Q: The target is an ABM domain-containing protein from Bacteroidota. Its sequence, which may be one domain of the whole, is: MKKNRLFQLQPFVLLCVLSLTFAGCSPQHNYAFKQFNAPSQEAVLSIQGYVIVNPKKIEDLKVKWNALVTEMSKKPGFIDSNLSKGIGKSKLVLAHSKWKDLATLRNAFADKKIIELEAKLPKKQFVHLFNFGSLNNYKKK
The binder is a nanobody, numbered straight along its chain. The starting sequence is: EVQLVESGGGLVQAGESLRLSCAASGSVSSIDIAGWYRQPPGKQREGVAAILFDGRTEYAESVKGRFAISKANAKNTVYLQMNSLRPEDTAVYYCKVYVRYRNYWGQGTQVTVSS

Predicted starting complex, target first:
């Protein structure tokens, strides 16, 4: 019986070899395209990153984000938002918004006023979507 | 809401070059992520090149060194420069862009490379 030979093949090692021959380990599978093709998802957290080199521009970002949140908060499915500055000398600012599901987030961003307000924000460094609390949801008692 | 128009395809000989264009119009202030995909005859659509939020580019191994993706933000246009074309590059080429939590596809442009 040749089970040991077959089970000795490491899936990771085999996948890497096949991936190299087909450019499989390459990051050509863009994370954003994959997540934005996702079917309807509940409990969606959107995280947007901004790099703000000039600290005087953080107040401008706050004002623009707050205007956007005011309009987002009127849309079905909006839950909450926060804007967080990186600690120390970090130039990263994270903008979070939580939505009932992916459909309500997408529908909100089809609204003309929301589109106009988003266009006034600085260029995003990234956007990631998560199912919030899906792996662990600990609350201090 | 966002429309994509590809152009620049056609029939060329092996070893020649083509430049594909993808112009975005409608409710678009900027293209944040863009990519080119292709569907060879009788095969599944496959990724060719992408340009990310930070301007970093990614390529399929089969086109590295021959193809170059770029974008002109002021024109909301994405380009694919295809050099040293081979018959296996024959495909319908599609532009894909990300705008406001949605992906949009172009209708495709035919590229045919004869030997």
């Amino acid at each position: 019986m040749k089970k040991n030979r077959l089970f000795q093949l490491q899936p990771f090692v085999l996948l890497c070899v096949l991936s190299l021959t087909f450019a499989g380990c390459s990051p050509q599978h863009n994370y954003a395209f994959k997540q934005f093709n996702a079917p309807s998802q509940e409990a969606v957290l959107s995280i947007q990153g901004y790099v703000i080199v000039n600290p005087k521009k953080i107040e401008d970002l706050k004002v623009k984000w707050n205007a956007l949140v005011t309009e987002m908060s009127k849309k079905p499915g909006f839950i909450d938002s926060n804007l967080s500055k990186g600690i120390g000398k970090s130039k990263l600012v994270l903008a979070h918004s939580k939505w009932k599901d992916l459909a309500t987030l997408r529908n909100a961003f089809a609204d003309k006023k929301i589109i106009e307000l988003e266009a006034k924000l600085p260029k995003k460094q990234f956007v990631h979507l998560f199912n919030f609390g899906s792996l662990n949801n600990y609350k201090k008692k | 809401e966002v429309q994509l128009v590809e152009s620049g395809g056609g029939l060329v000989q092996a070893g020649e070059s083509l430049r594909l264009s993808c112009a975005a119009s409608g409710s678009v202030s900027s293209i944040d992520i863009a990519g080119w995909y292709r569907q060879p005859p009788g095969k599944q659509r496959e990724g060719v090149a992408a340009i990310l939020f930070d301007g970093r580019t990614e390529y399929a191994e089969s086109v590295k060194g021959r193809f170059a993706i770029s974008k002109a933000n002021a024109k909301n246009t994405v380009y694919l420069q295809m050099n040293s074309l081979r018959p296996e590059d024959t495909a319908v080429y599609y532009c894909k862009v990300y705008v406001r939590y949605r992906n949009y596809w172009g209708q495709g442009t035919q590229v045919t490379v004869s030997s």
Where do the two meet?

A: The target offers a greasy patch. Phe33, Phe36, Leu105, Phe109 and Ile115 come from its helices, and Phe126, Val127 and Leu129 from its strands. Polar groups sit around it: Asn37, Ser46, Gln48, Arg106 and Lys124. The binder's CDR3 does most of the work. Its Tyr101 packs among the greasy residues and hydrogen-bonds to Ser46 and Gln48, while its Asn103 hydrogen-bonds to Asn37 and to the backbone of Phe33. In CDR2, Phe53 covers Lys124 to Val127. The structures are computed models, and every effect on binding comes from a computed interface score, not an experiment.

Q: Take the first variant, R100D with N103S, both in CDR3. Does it compromise recognition of the target?

A: Yes, recognition is predicted to be badly compromised, so the baseline stays. In the baseline, Arg100 hydrogen-bonds to the backbone of the target's Phe109 and packs on Ile115, and Asn103 bonds to Asn37 and the Phe33 backbone. The variant's complex isn't modelled confidently, so its own contacts can't be read. A likely factor is size: both new side chains are shorter and may not reach the same partners. The pair doesn't show which swap matters more.

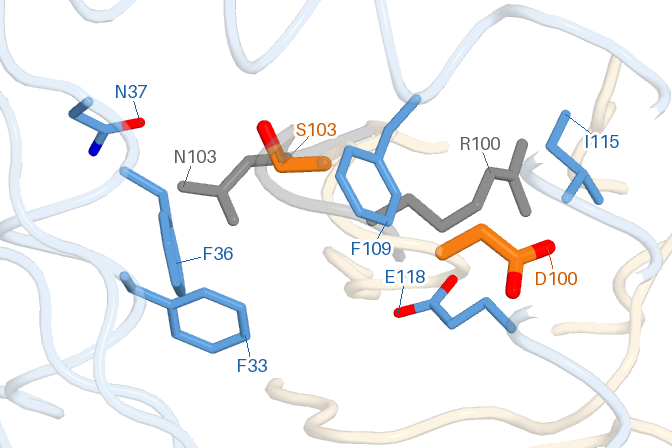
Close-up of R100D and N103S laid onto the earlier design's pose, with old side chains gray, new ones orange and target residues, including Phe33, Asn37, Phe109 and Ile115, blue. Each close-up shows one of several predicted models, with close polar atoms joined by dashes; some don't hold up in repeat predictions, and the text doesn't count them.

Q: Next is A34R in CDR1, A50T in CDR2 and Y101F in CDR3. If these went into the binder, would the complex be more or less stable?

A: About equally stable, by prediction, and the baseline is kept. Y101F removes only a hydroxyl. Phe101 loses the hydrogen bonds to the target's Ser46 and Gln48, but still packs on Leu105, Phe109, Val127 and Leu129, and its backbone bond to Arg106 remains. Positions 34 and 50 have only slight contact with the target before and after. The aromatic ring probably supplies much of what Tyr101 offers, though the other two swaps could be masking a small cost.

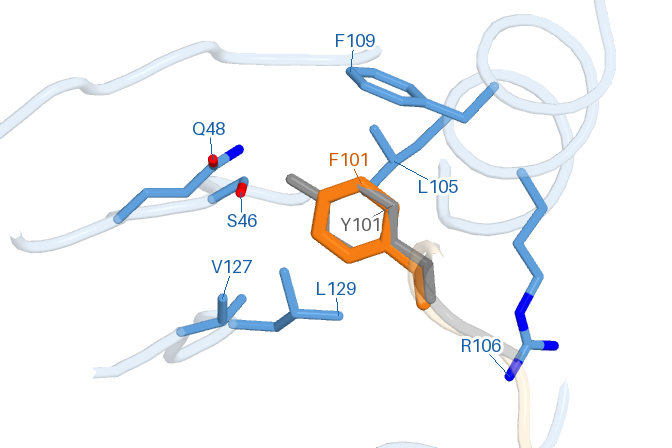
Close-up of Y101F beside the target's Ser46, Gln48, Leu105, Phe109 and Leu129.

Q: Does G35T in CDR1, together with R102L in CDR3, leave binding intact?

A: No, it is predicted to impair binding, and the baseline stands. Arg102 lies against the target's Arg106, like charge near like charge, so a neutral leucine might look like relief. The model doesn't bear that out. Gly35 only grazes Phe33, and the variant has no reliable pose to compare. Perhaps the added bulk at 35 is unwelcome, but the contacts don't settle which swap does the harm.

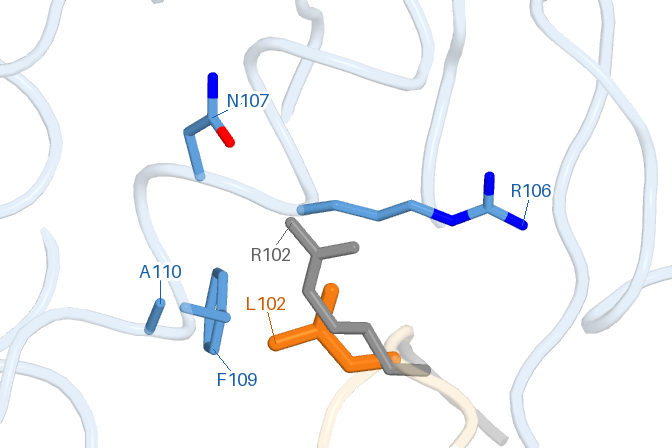
Close-up of R102L near the target's Arg106, Asn107 and Phe109.

Q: Could I trouble you to assess whether I33N in CDR1 with K96L in CDR3 turns this into a better or a worse binder?

A: A worse binder, according to the prediction, so neither swap is carried forward. Ile33 and Lys96 both pack on the target's Phe33 in the baseline. The variant's placement is too uncertain to show what replaces those contacts. I33N puts a polar amide where a greasy side chain met an aromatic ring, which is a plausible reason for the loss. K96L is harder to judge, because it is never seen alone.

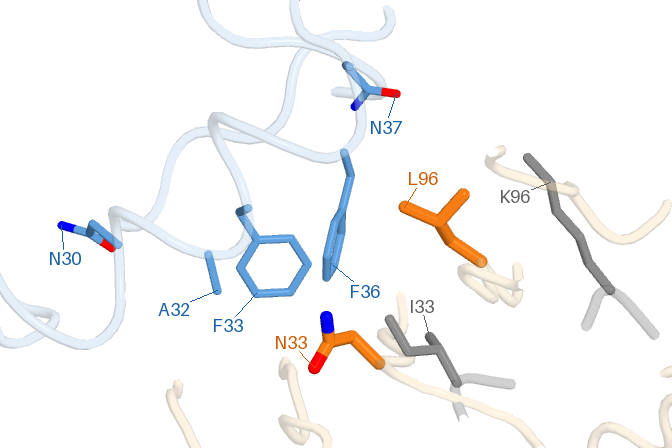
Close-up of I33N and K96L around the target's Phe33, Phe36 and Asn37.

Q: Explain whether the V97Y and R100E variant, both swaps in CDR3, gains or loses affinity compared with the baseline.

A: It loses affinity, and the predicted drop is large. The baseline is unchanged. Arg100 again gives up its bond to the Phe109 backbone and its packing on Ile115, this time for a glutamate. Val97 has only light contact with Phe33. No dependable pose emerges for the variant. Reversing the charge at 100 is a reasonable suspect, but the larger Tyr97 may contribute.

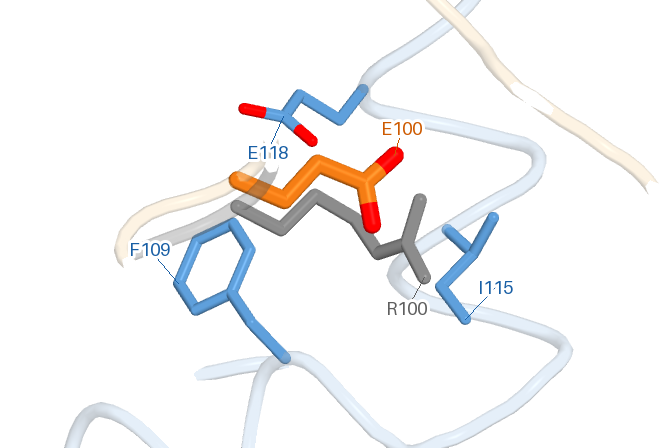
Close-up of R100E, laid onto the earlier design's pose, near the target's Phe109, Ile115 and Glu118.

Q: Now D32P in CDR1, F53M in CDR2 and Y98V in CDR3. Does this variant compromise recognition?

A: Yes, the model expects recognition to be compromised, and the baseline holds. Phe53 packs on the target's Lys124, Gln125, Phe126 and Val127, Tyr98 packs on Phe33 and Phe36, and Asp32 sits lightly near Lys124. The variant's new contacts can't be read with confidence. One possible reason is that D32P removes a negative charge near a lysine, but with three swaps together the blame can't be assigned.

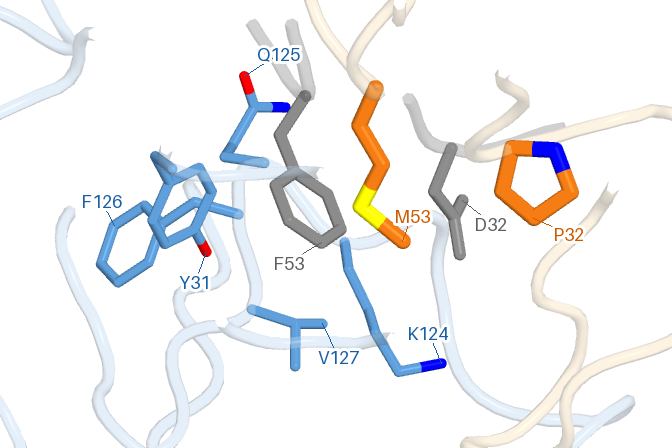
Close-up of D32P and F53M near the target's Lys124, Gln125, Phe126 and Val127.

Q: Y98V comes round again, this time with A50V in CDR2. Would the complex be more or less stable?

A: More stable, the prediction says, and both swaps join the baseline. Val50 now packs on the target's Pro27, Asn30 and Phe33, where Ala50 had only slight contact with Asn30. Val98 still packs on Phe33 and Phe36, as Tyr98 did. The extra greasy surface at 50 is a likely source of the gain, although the pair isn't separated.

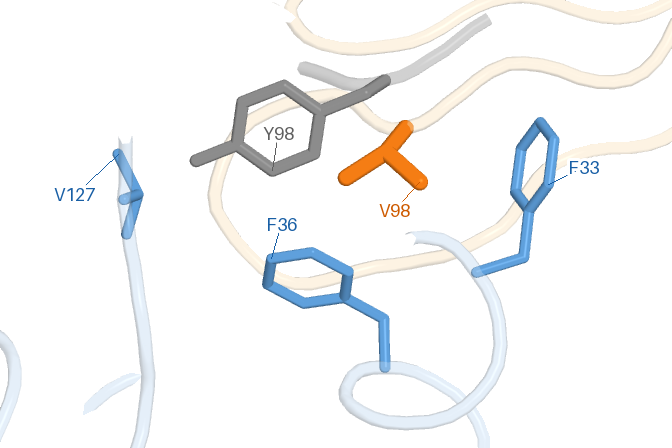
Close-up of Y98V beside the target's Phe33, Phe36 and Val127.

Q: Does D32T in CDR1 with R100T in CDR3 leave binding intact?

A: No, it is predicted to impair binding severely, so the baseline is retained. In the current model Asp32 forms a salt bridge with the target's Lys124, and Arg100 bonds to the Phe109 backbone while packing on Phe109 and Ile115. Threonine carries no charge, so D32T must give up that salt bridge. R100T also shortens the side chain, and the two effects can't be told apart. The variant's pose is not trustworthy.

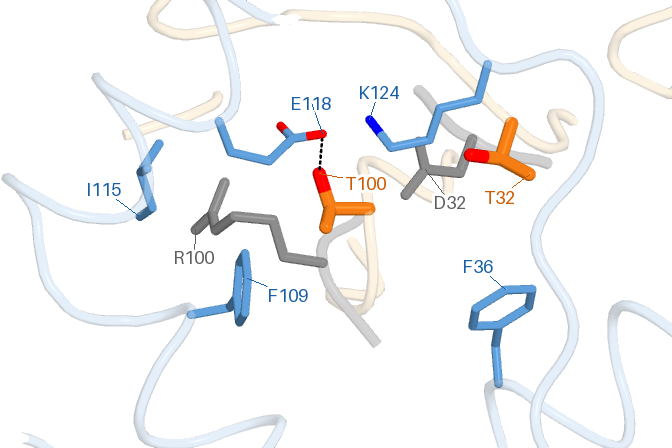
Close-up of D32T and R100T near the target's Lys124, Phe109 and Ile115.

Q: Could you judge whether L52V and F53E in CDR2, with V98E in CDR3, make a better or a worse binder?

A: A much worse binder, as computed, and the baseline remains. Phe53 packs on the target's Phe126 and Val127, and Val98 on Phe33 and Phe36. Two of the swaps therefore set a charged glutamate against greasy surface, which probably costs a good deal. Leu52 touches Asn30 and Ala32 only lightly, so L52V looks less important, though that is untested. The complex isn't placed confidently.

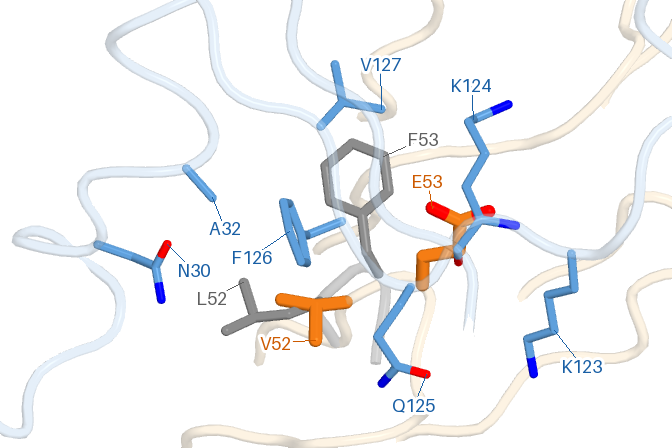
Close-up of L52V and F53E, laid onto the earlier design's pose, near the target's Ala32, Lys124, Phe126 and Val127.

Q: Does the variant with R56S and Y59W in CDR2 and N103Y in CDR3 gain or lose affinity?

A: Neither; predicted affinity is conserved, and the baseline isn't replaced. Asn103 has been hydrogen-bonding to the target's Asn37 and the Phe36 backbone. Tyr103 loses those bonds but packs on Phe36 and Asn37, so aromatic contact may make up for them. Residue 56 has no steady contact either way, and residue 59 only brushes the loop around Pro27.

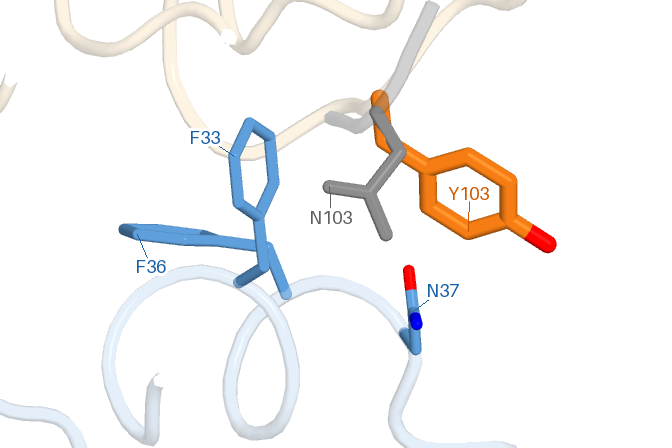
Close-up of N103Y among the target's Phe33, Phe36 and Asn37.

Q: Next, S29Y and I33V, both in CDR1. Is recognition compromised?

A: No, recognition is predicted to improve, and both swaps are carried forward. Ser29 had a hydrogen bond to the target's Glu118 and packed on Ala119. Tyr29 packs on Ile115 and Glu116 instead. Val33 keeps its packing on Ala32 and Phe33 but loses Phe36. The larger aromatic surface at 29 is the likelier benefit, since I33V only trims a side chain, but the two aren't tested apart.

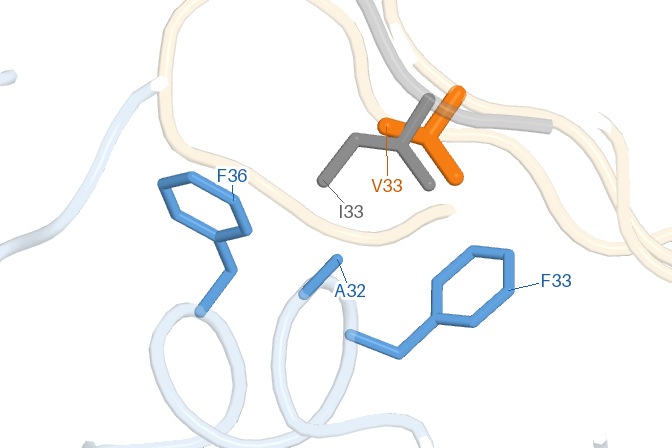
Close-up of I33V near the target's Ala32, Phe33 and Phe36.

Q: With Y101E and N103L in CDR3, would the complex be more or less stable?

A: Far less stable, by prediction, so the baseline is untouched. Tyr101 packs on the target's Phe36, Leu105, Phe109 and Leu129 and bonds to Ser46 and Gln48. Asn103 bonds to Asn37 and the Phe33 backbone. Y101E would put a charge into a greasy pocket, and N103L can't make its side chain's hydrogen bonds. Either could hurt, and the variant's pose is too unsure to say more.

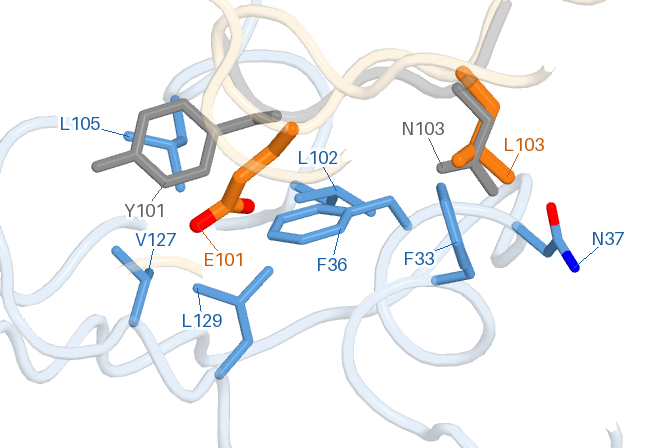
Close-up of Y101E and N103L, laid onto the earlier design's pose, near the target's Phe36, Asn37, Leu105 and Leu129.

Q: Does V50L in CDR2, with Y101K and R102Y in CDR3, leave binding intact?

A: No, a large loss is predicted, and the baseline stays. Tyr101 holds the same contacts as before, Val50 packs on the target's Phe33, and Arg102 lies against Arg106. As with the glutamate, Y101K places a charge among greasy residues, a plausible main cause. V50L and R102Y can't be cleared or blamed, because no confident pose shows where they end up.

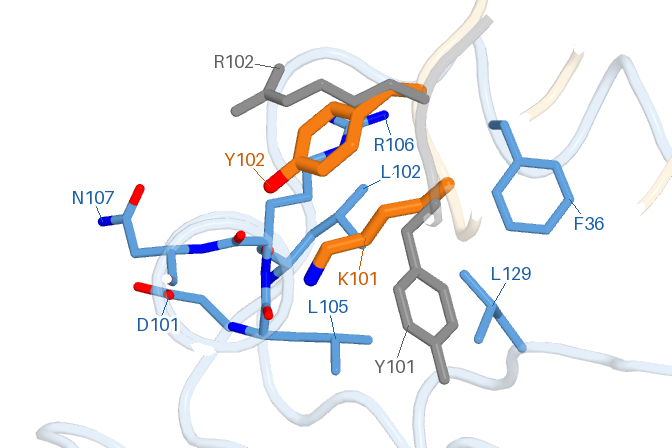
Close-up of Y101K and R102Y, laid onto the earlier design's pose, near the target's Phe36, Leu105, Arg106 and Leu129.

Q: Is the variant with G35D in CDR1 and R100T in CDR3 a better or a worse binder?

A: A far worse binder, in the model's estimate, so nothing changes in the baseline. Arg100 still bonds to the Phe109 backbone and packs on the target's Phe109 and Ile115, and Gly35 lies lightly by Phe33. R100T shortens one side chain, while G35D adds bulk and charge at a tight-looking spot. Either may be responsible, and the variant gives no reliable contacts.

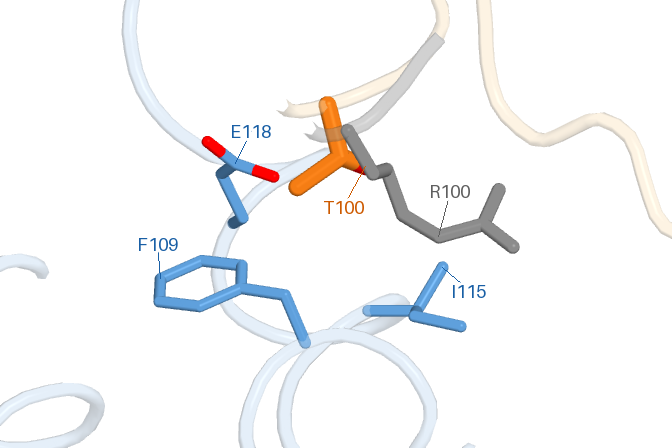
Close-up of R100T, laid onto the earlier design's pose, near the target's Phe109, Ile115 and Glu118.

Q: What about S30N in CDR1, E58N in CDR2 and R100N in CDR3: does affinity rise or fall?

A: It rises, according to the prediction, and all three swaps enter the baseline. Asn100 loses the hydrogen bond to the Phe109 backbone yet still packs on the target's Phe109 and Ile115. Asn30 gains a faint touch on Ala119, and Asn58 stays lightly placed near Cys25, Ser26 and Pro27. These contacts don't explain the gain, and the three swaps aren't separated.

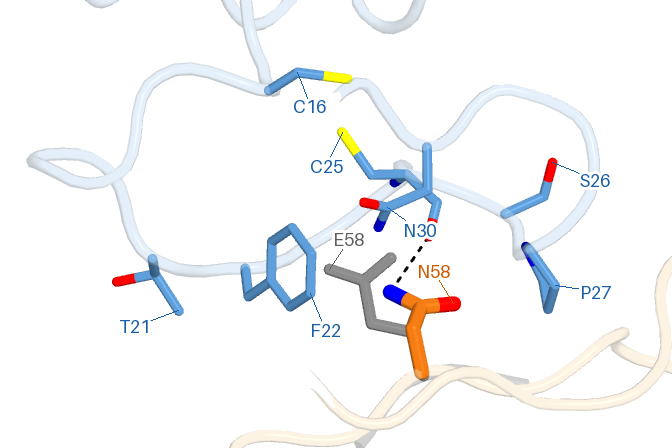
Close-up of E58N near the target's Cys25, Ser26, Pro27 and Asn30.

Q: Consider A34V in CDR1 with V98F in CDR3. Does it compromise recognition?

A: No, recognition is predicted to be unaffected, and the baseline is kept. Phe98 packs on the target's Phe33 and Phe36, just as Val98 does, and residue 34 still only skims Phe33. Elsewhere Asn103 gains packing on Phe33 while Val50 loses its own there. Such small exchanges may simply cancel.

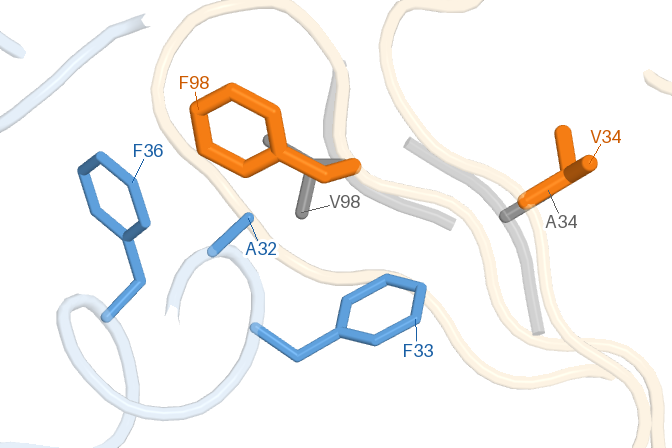
Close-up of A34V and V98F near the target's Ala32, Phe33 and Phe36.

Q: And V98F paired with L52S in CDR2 instead: more stable or less?

A: More stable, by prediction, and both swaps are adopted. Phe98 again packs on Phe33 and Phe36. Ser52 keeps only a light touch on the target's Asn30, where Leu52 also reached Phe22 and Ala32. Phe53 gains packing on Gln125, and Asn103 on Phe33, while Val50 loses Asn30 and Phe33. Since V98F with A34V was neutral, the partner swap seems to matter, but the contacts don't show why.

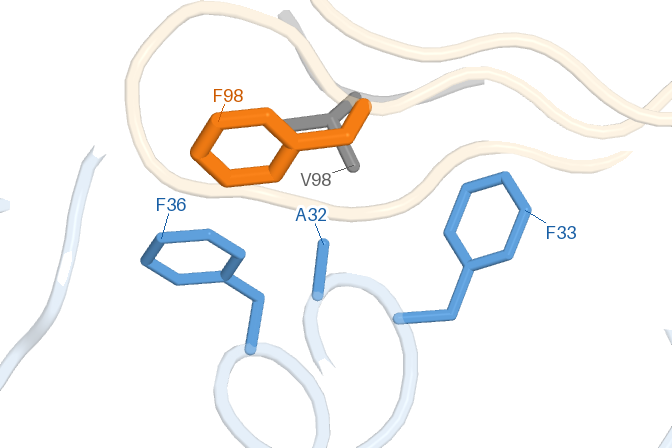
Close-up of V98F near the target's Ala32, Phe33 and Phe36.

Q: That was the last variant. Which design stands as the best?

A: The baseline as it now is, carrying S29Y, S30N, I33V, A50V, L52S, E58N, Y98F and R100N relative to the start. It is predicted to bind far better than the starting design, with moderate confidence in the modelled interface. Its sequence is: EVQLVESGGGLVQAGESLRLSCAASGSVYNIDVAGWYRQPPGKQREGVAVISFDGRTNYAESVKGRFAISKANAKNTVYLQMNSLRPEDTAVYYCKVFVNYRNYWGQGTQVTVSS

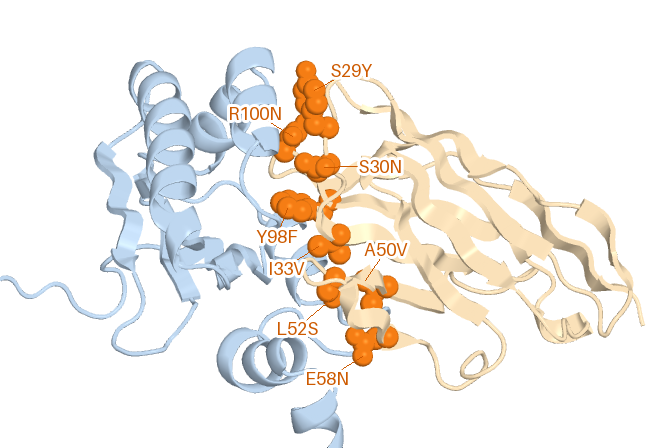
The whole final complex, with the target pale blue, the binder pale orange and the side chains that differ from the start shown as orange spheres.

Q: So what does this target want from a binder?

A: The predictions favor an aromatic side chain at 101, set among the target's Phe36, Leu105, Phe109 and Leu129. Tyrosine and phenylalanine hold up there, while both variants with a charge at 101 fall far. At 98, facing Phe33 and Phe36, greasy side chains are favored and glutamate looks risky. Phe53 is best kept over Phe126 and Val127. Asp32 suits Lys124, since both variants that removed it do worse, though always alongside other swaps.

At 103, asparagine serves well and tyrosine is tolerated in its variant, whereas serine and leucine appear only in large losses. Position 100 is selective: asparagine sits in an improved variant, but aspartate, glutamate and threonine only in poor ones. Modest greasy residues suit 33 and 50, and tyrosine at 29 comes with a gain. Gly35 and Arg102 seem best left alone, the latter despite its nearness to the target's Arg106. Above all, the predictions advise against putting charge into the greasy patch. Most of these swaps were tested in company, so the single-position lessons remain provisional.